User: The target is a transglycosylase SLT domain-containing protein from Cyanophyceae: MRLLLGGMIVSLGLWTLPVQAQQVTNTQVGALVEALRLAAPKTGKTNDGLYSEWQITPGIIPSWSKQCIGKELTPQELEASPAKAREIVSCIARRELQKQYVAGNRNETTAVRRTACWWMTGNASGCNSGATATYVQRVVEFYQQQSAKKPVEPVSTSSNYRPQIPKN

The starting design is a 73-residue minibinder: DEELRKAFEKFMKKALGKIDDPEVREEFEKFMYEIYNNILENADEEEKAQFVQHMPLLKILFLQHIAAKKAAQ

Folding the sequences together gives this model.
């Protein structure tokens, strides 16, 4: 197996650039992952051919899982593991947010908009009016809401922290 | 691209047949063709797959948008 120059993430076959200058942060990726979950258009059906709370398409699950966690998952395996789904979505969201950050002249909001557009349509540009613009704006709003929350710092021995109901 | 075109045209025929308002049908067609054309020009295989799988969700998104516009009038 071969490591690519400049990458310190041990992910075979990754094309990402995890240690390049001006990389998106874990906080930004986490906020985007939650925004995508919250903005997902609900179909009203539990068996709609899309998997996890992020509505991942079945055709790309083997590729994304191999890329992100080193092994191919079936759609059923992804559906059965919310933790793996979040890990895979975080990996893909990091990749795309970084790409769109560069493409958007390093503007954070532009990067989120372009990533949301790609997420819903497959194309990072062209969500400038109509229904896709509304969707992209909804993702941006959730992203900003999640970013306004302080990152939860690990509190290894304290029991003060008690999530009752996840907020967005 | 022939498989993408076939999938798109099949979806559009079915979706347009279920939209009663001719003005809404025309707007939906314009909405979907704009996205489809961008996919044809720019997308790799992963992005094409993303688009094809999301066509039903794009219809839902569009119809929700139209309903919200009508409610605001």
């Amino acid at each position: 197996m071969r490591l690519l120059l400049g990458g310190m993430i041990v992910s075979l076959g990754l094309w990402t650039l995890p240690v390049q200058a001006q990389q998106v942060t874990n906080t930004q990726v986490g906020a985007l992952v939650e925004a995508l979950r919250l903005a997902a258009p609900k179909t009203g059906k539990t068996n709609d051919g899309l998997y996890s709370e992020w509505q991942i398409t079945p055709g790309i699950i083997p590729s994304w899982s191999k890329q992100c966690i080193g092994k191919e998952l079936t759609p059923q395996e992804l559906e059965a593991s919310p933790a793996k789904a979040r890990e895979i979505v975080s990996c893909i969201a990091r990749r795309e947010l970084q790409k769109q950050y560069v493409a958007g002249n390093r503007n954070e909001t532009t990067a989120v908009r372009r990533t949301a557009c790609w997420w819903m349509t497959g194309n990072a540009s062209g969500c400038n009016s109509g229904a896709t613009a509304t969707y992209v704006q909804r993702v941006v709003e959730f992203y900003q809401q999640q970013s306004a929350k302080k990152p939860v710092e690990p509190v290894s021995t304290s029991s003060n922290y008690r999530p009752q109901i996840p907020k967005n | 691209d022939e498989e993408l075109r076939k999938a798109f045209e099949k979806f559009m025929k079915k979706a347009l047949g279920k939209i009663d308002d001719p003005e809404v049908r025309e707007e939906f067609e314009k909405f979907m063709y704009e996205i489809y054309n961008n996919i044809l020009e720019n997308a790799d295989e992963e992005e094409k797959a993303q688009f094809v799988q999301h066509m039903p969700l794009l219809k839902i998104l569009f119809l929700q948008h139209i309903a919200a516009k009508k409610a605001a009038q």

Where do they meet?

Reply: The binder's third helix supplies most of the interface. Its Glu46, Glu47, Gln50 and His54 make polar contacts around the target's Trp64, Arg95 and the stretch from Trp118 to Gly122. Further along, binder Leu57, Leu58, Ile60 and Leu61 cover a surface that includes target Thr43, Leu50, Met120 and Tyr135. The binder's second helix adds Phe31, Ile35 and Ile39. All structures and outcomes here are computed predictions, plausible but unverified by measurement.

User: Call the best design so far the reference. What does histidine in place of the binder's Ile60 do?

Reply: It is predicted to bind far worse than the start. Both side chains rest against target Thr43, and binder Leu57 even gains contact with target Met120. The contacts don't explain the drop, though a polar ring may suit this spot less than an aliphatic group.

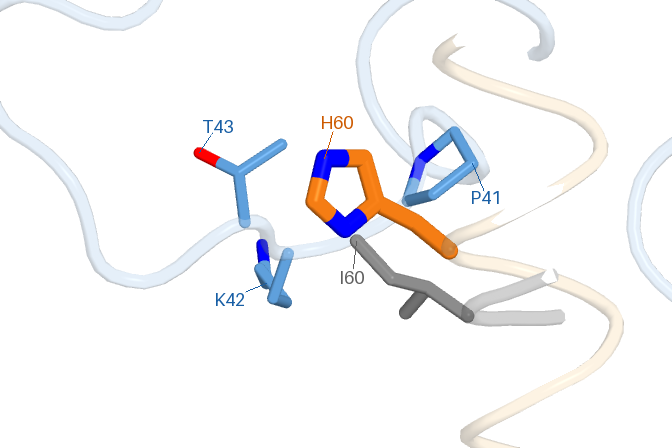
Histidine in place of Ile60 near target Pro41, Lys42 and Thr43, with the old side chain gray, the new one orange and target residues blue. Dashes in these pictures mark polar contacts in a single prediction; only those that persist from model to model count as bonds in the text.

User: What about aspartate in place of Leu58, with isoleucine in place of His65?

Reply: The pair is computed to be strongly unfavorable. In the reference, Leu58 lies against target Met120, while His65 touches target Gly130 and Ala131 and hydrogen-bonds to Thr134. The variant cannot be placed reliably, so its contacts are unknown. Burying a charge beside methionine could be costly, but either change may be responsible.

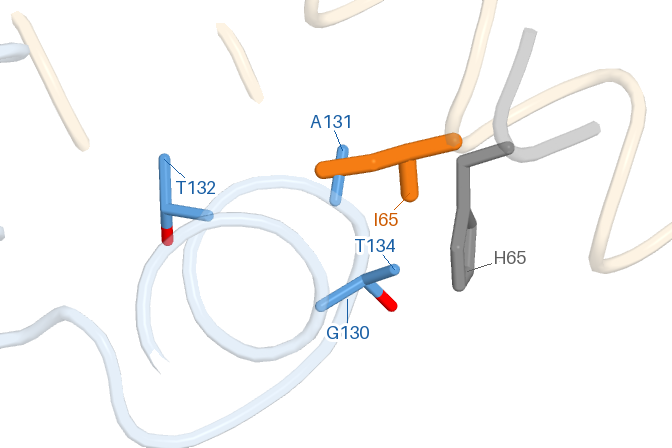
Isoleucine in place of His65, with the variant laid onto the earlier pose, near target Gly130, Ala131 and Thr134.

User: And isoleucine in place of Phe51?

Reply: Predicted binding is about the same, so the start remains the reference. Either hydrophobic side chain only grazes target Thr121. Contacts gained elsewhere, with the target's Trp118 backbone and Pro41, bring no clear benefit.

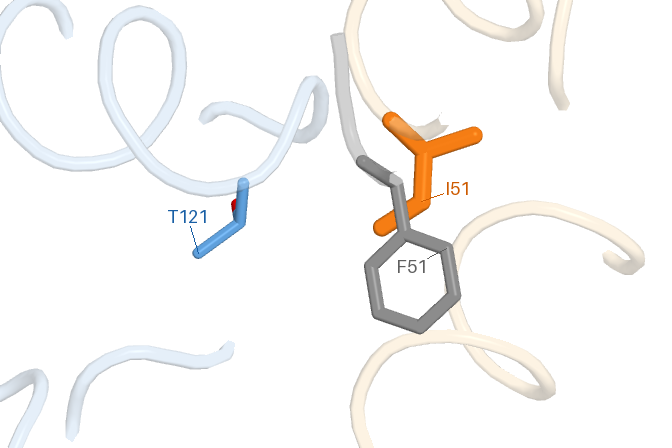
Isoleucine in place of Phe51, beside target Thr121.

User: How does glutamate in place of Leu57 fare?

Reply: It is inferior by the score. Leucine sits against target Leu50 and Gln55, whereas glutamate meets target Pro41 and Met120, nonpolar neighbors that probably compensate poorly for stripping water from a carboxylate. Binder Glu47 also loses its packing against target Trp118.

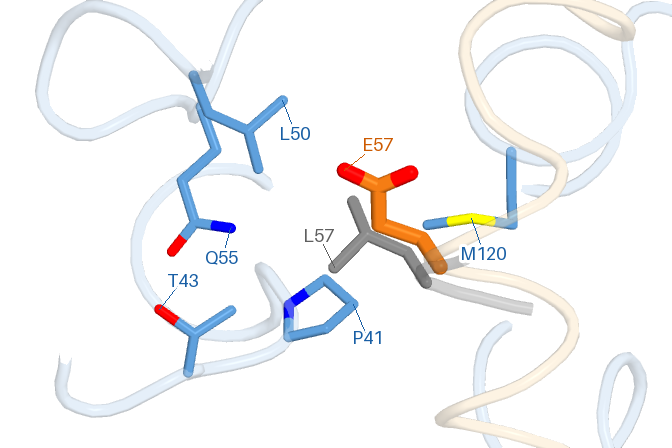
Glutamate in place of Leu57, among target Pro41, Leu50, Gln55 and Met120.

User: What happens with asparagine in place of Phe51?

Reply: This variant is predicted to bind better and becomes the reference. Where phenylalanine hardly reaches target Thr121, the small amide hydrogen-bonds to its backbone. Isoleucine cannot make that bond either, which may explain its neutral result. Binder Gln50, Gln53 and Leu57 also gain contacts with target Trp118, Ile60 and Met120, respectively.

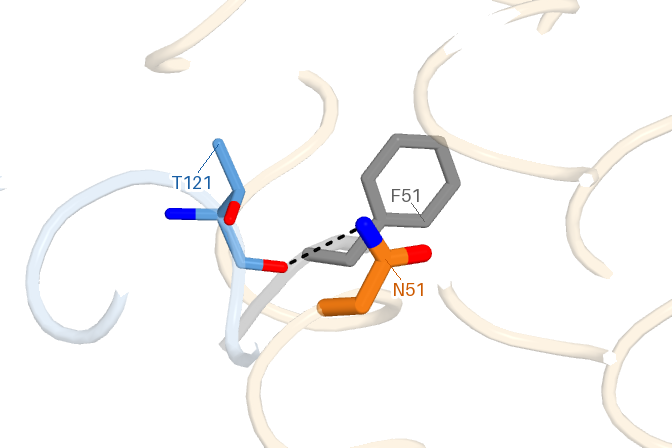
Asparagine in place of Phe51, beside target Thr121.

User: What does alanine in place of Gln53 do?

Reply: The change is computed to be highly unfavorable. Glutamine hydrogen-bonds to the backbone of target Gly59 and leans on target Gly59 and Ile60, while alanine touches only target Thr57. Binder Asn38 also loses its bond to target Ser125, and binder Gln64 its packing against target Pro41. In this setting, little seems to make up for those losses.

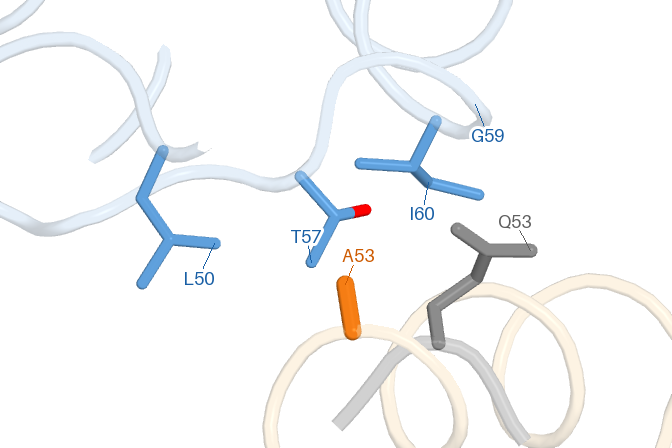
Alanine in place of Gln53, near target Thr57, Gly59 and Ile60.

User: And histidine in place of Gln50?

Reply: It is far inferior to the reference by the score. Histidine keeps the backbone bond to target Trp119 and reaches Trp64, but gives up glutamine's bond to the target's Trp118 backbone and its packing against target Ile60, Trp118 and Gly122. Binder Asn38, Glu47 and Leu57 lose contacts too, suggesting that the ring fits poorly among these neighbors.

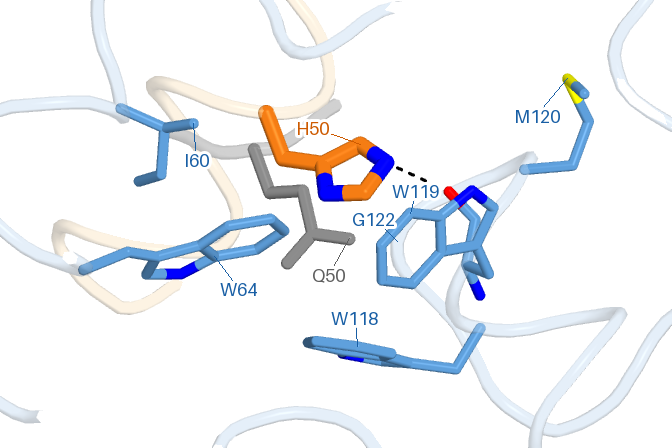
Histidine in place of Gln50, near target Trp64, Trp118, Trp119 and Gly122.

User: What about glycine in place of Asn38?

Reply: The design is predicted to bind worse. Asparagine hydrogen-bonds to the backbone of target Ser125, whereas glycine merely brushes target Asn123. Binder Glu47 and Gln50 also lose contacts with target Trp118. The missing bond probably matters, and glycine may loosen the second helix.

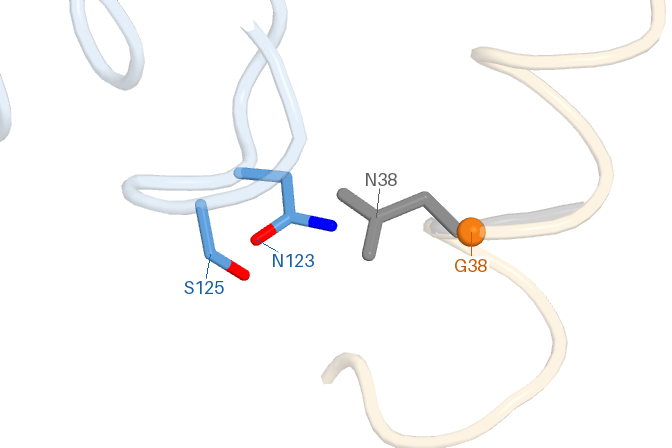
Glycine in place of Asn38, near target Asn123 and Ser125.

User: What comes of alanine in place of Gln53 together with asparagine in place of His54?

Reply: The combination is computed to be favorable, and both changes enter the reference. Asn54 retains histidine's hydrogen bonds to the backbone of target Trp119 and Met120 and adds one to target Thr57. Ala53 gives up glutamine's bond to target Gly59, but its own backbone now bonds to Thr57 as well. Since the alanine alone is highly unfavorable, Asn54 makes the difference, perhaps by letting the helix settle against Thr57. Whether it helps without the alanine is untested.

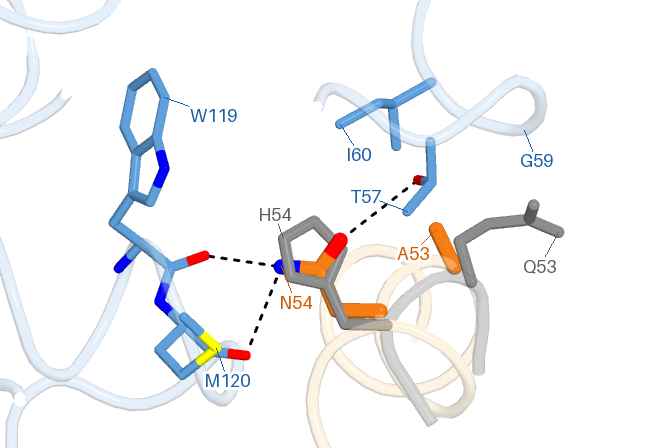
Alanine in place of Gln53 and asparagine in place of His54, near target Thr57, Gly59, Trp119 and Met120.

User: How does leucine in place of Phe31 compare?

Reply: It is roughly level by the score and is not carried forward. Leucine only skims target Ala131 and Thr132, where phenylalanine packs, while binder Asn38 gains a hydrogen bond to target Asn123. The effects may cancel, or the ring may contribute little.

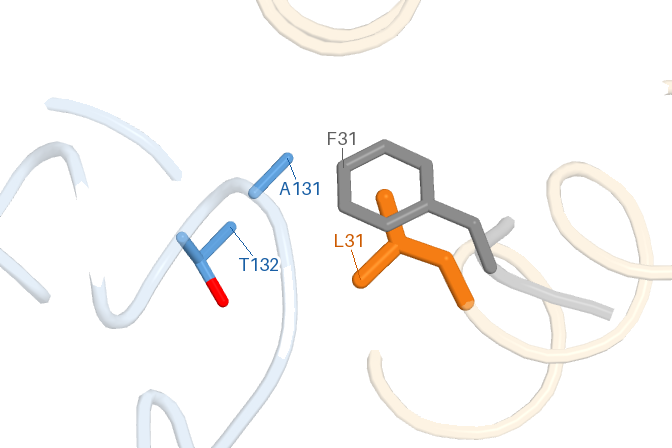
Leucine in place of Phe31, beside target Ala131 and Thr132.

User: And valine in place of Ile35, with aspartate in place of Glu46?

Reply: This pair is predicted to bind much worse. Valine still contacts target Thr121, but the shorter aspartate loses the salt bridge to target Arg95 and scarcely touches target Ile60. The binder shifts, its Glu47 taking over the salt bridge and its Ile39 leaving target Gly122 and Asn123. Lost reach at position 46 is a plausible cause, though the trial does not separate the changes.

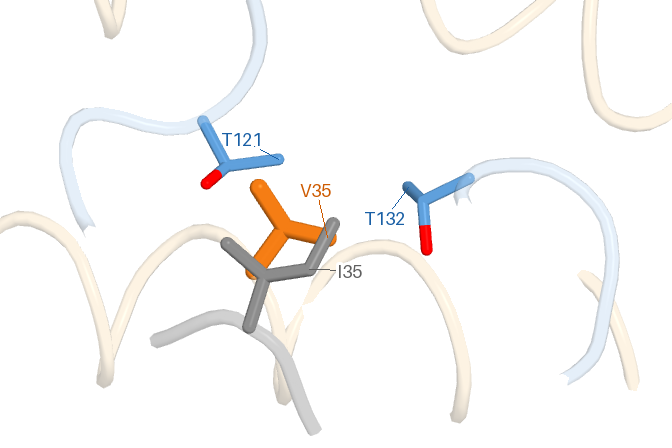
Valine in place of Ile35, near target Thr121 and Thr132.

User: What does histidine in place of Gln50 do on the current reference?

Reply: Here it is superior by the score and is carried forward. Histidine preserves glutamine's packing against target Trp118 and Gly122 and its bond to the Trp119 backbone, while adding packing against target Trp64 and Trp119. Binder Asn38 gains a further bond to target Ser125. Only binder Ala53 and Asn54 distinguish this trial from the earlier one with the same change, so they apparently let the ring nestle among the tryptophans.

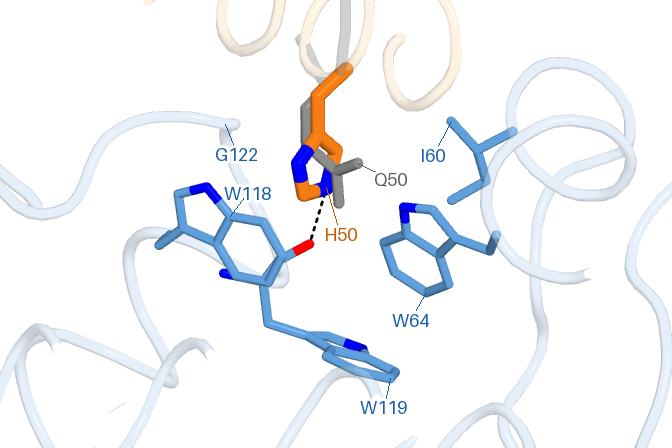
Histidine in place of Gln50, near target Trp64, Trp118, Trp119 and Gly122.

User: What about valine in place of the binder's Ile60?

Reply: The change is computed to be about neutral, so isoleucine stays. Valine keeps the contact with target Thr43 but not with target Leu50. Given the histidine result at this position, aliphatic character may matter more than length.

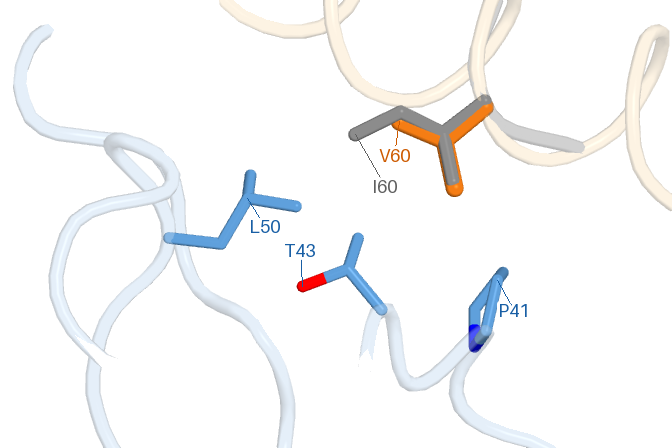
Valine in place of binder Ile60, near target Pro41, Thr43 and Leu50.

User: How do glutamate in place of Ile39 and methionine in place of Leu57 fare together?

Reply: They are computed to be unfavorable. Glutamate trades packing against target Gly122 and Asn123 for a bond to the Asn123 backbone. Methionine keeps leucine's contacts with target Pro41 and Met120 but misses Leu50. Binder Asn38 and Glu47 also lose contacts with target Ser125 and Trp118, respectively. Thinner packing at either changed position could contribute.

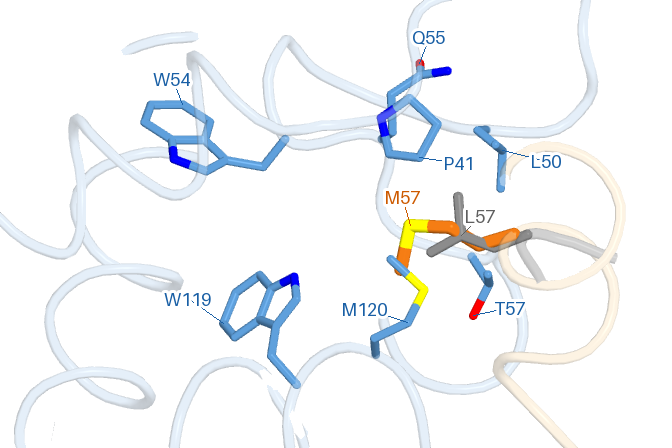
Methionine in place of Leu57, among target Pro41, Leu50 and Met120.

User: And leucine in place of Ala53, with histidine in place of Leu58?

Reply: By the score, that variant is far inferior. Leu53 hardly meets target Thr57, losing alanine's backbone bond there and its contact with target Gly59. His58 stays against target Met120 and adds a bond to its backbone. Despite new contacts elsewhere, binder Ile35 and Asn38 let go of target Thr121 and Ser125. Bulk at 53 or polarity at 58 could be the cause.

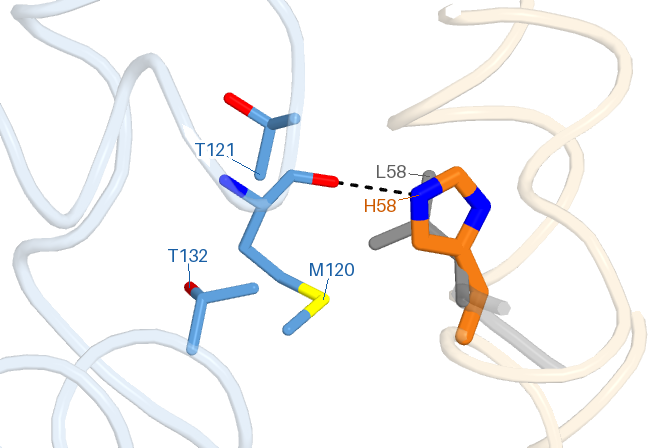
Histidine in place of Leu58, near target Met120, Thr121 and Thr132.

User: What does glutamate in place of Gln64 do?

Reply: It is predicted to bind about equally well, and the reference stands. Both residues touch target Pro41 and bond to the backbone of target Lys42. Glutamate adds a salt bridge to target Arg138, while binder Ile39 loses contact with target Gly122. The cost of desolvating the charges may offset their attraction.

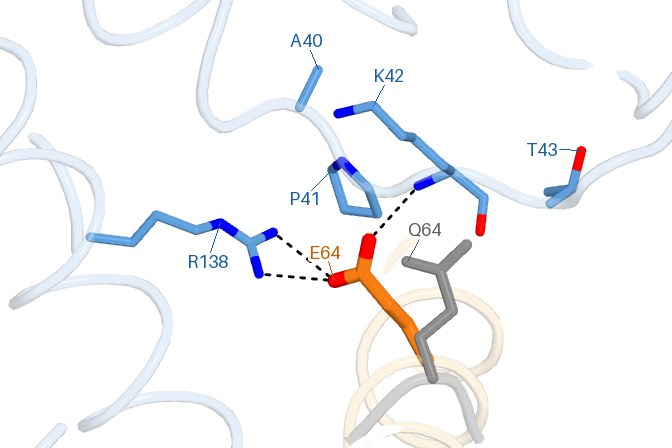
Glutamate in place of Gln64, near target Pro41, Lys42 and Arg138.

User: What about phenylalanine in place of Leu61?

Reply: The two are about even by the score, so leucine stays. The ring keeps contacts with target Pro41, Met120, Ala131 and Tyr135 but loses Thr132, which binder Ile35 picks up. This patch seems to accept a larger hydrophobic group without rewarding it.

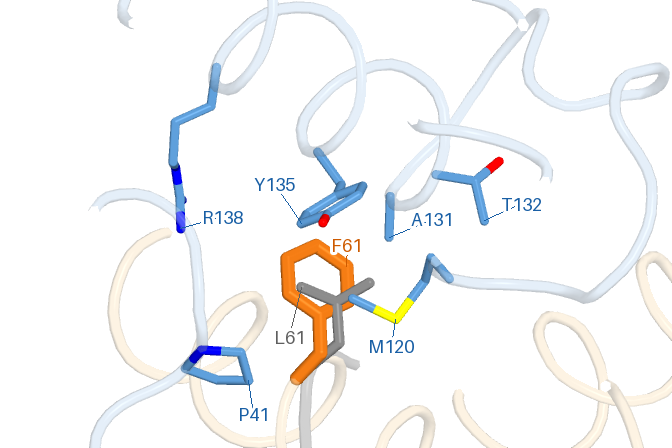
Phenylalanine in place of Leu61, among target Pro41, Met120, Ala131 and Tyr135.

User: And leucine in place of Glu47, with tyrosine in place of Leu58?

Reply: The result is predicted to bind far worse. Leu47 keeps the packing against target Trp118 and Gly122 and adds target Ile60 and Trp64, but loses glutamate's hydrogen bond to target Asn123. Tyr58 still lies against target Met120 and adds a backbone bond. The pose shifts, and binder Asn38 and Ile39 lose target Ser125 and Gly122, respectively. Tyrosine's bulk may displace the binder, but neither change is tested alone.

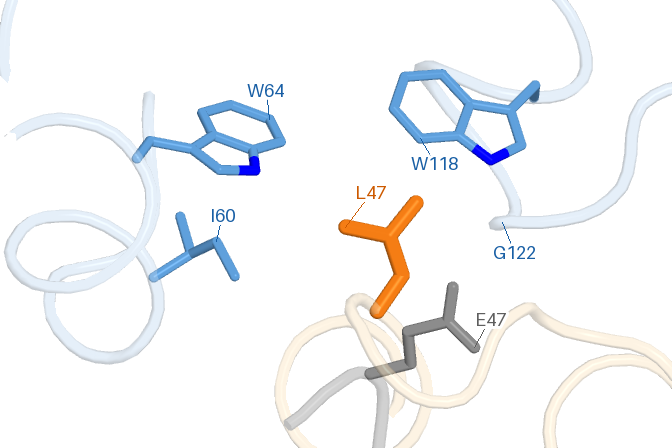
Leucine in place of Glu47, with the old binder laid onto the new pose, near target Ile60, Trp64, Trp118 and Gly122.

User: Which design is best overall?

Reply: It carries histidine in place of Gln50, asparagine in place of Phe51, alanine in place of Gln53 and asparagine in place of His54. It is predicted to bind far better than the start, with a confidently modelled interface.

Its sequence is: DEELRKAFEKFMKKALGKIDDPEVREEFEKFMYEIYNNILENADEEEKAHNVANMPLLKILFLQHIAAKKAAQ

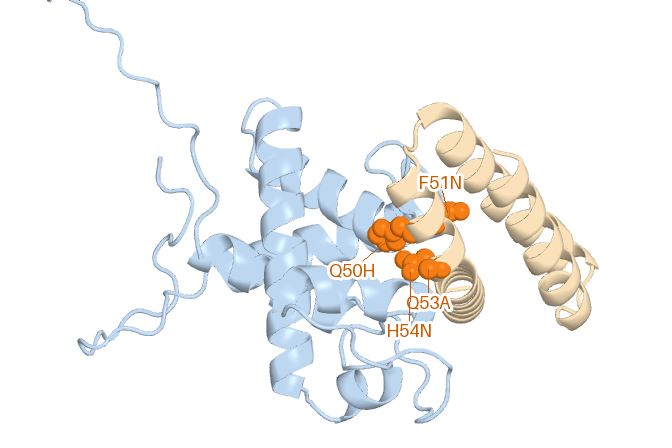
The whole final complex, with the target pale blue, the binder pale orange and side chains that differ from the start as orange spheres.

User: What does this target want from a binder?

Reply: The predictions favor small amides at binder positions 51 and 54, bonding to the target's backbone from Trp119 to Thr121 and to its Thr57. Alanine suits position 53 when Asn54 accompanies it, and with both present, histidine at 50 fits among the target's tryptophans. Without those partners, each change is strongly disfavored.

Beside this polar center, the predictions favor keeping hydrophobic side chains at binder positions 57, 58, 60 and 61, over target Pro41, Thr43, Leu50 and Met120, with some freedom of size at 60 and 61. They also favor keeping binder Asn38 against target Ser125.

Changes to avoid include glutamate at 57, histidine at 60 and glycine at 38. Polar replacements for binder Leu58 and a shorter acid at 46 also look risky, though that evidence comes only from paired changes. An added hydrogen bond or salt bridge does not by itself ensure better predicted binding, particularly when the second helix loses its hold on the target's loop from Gly122 to Ser125.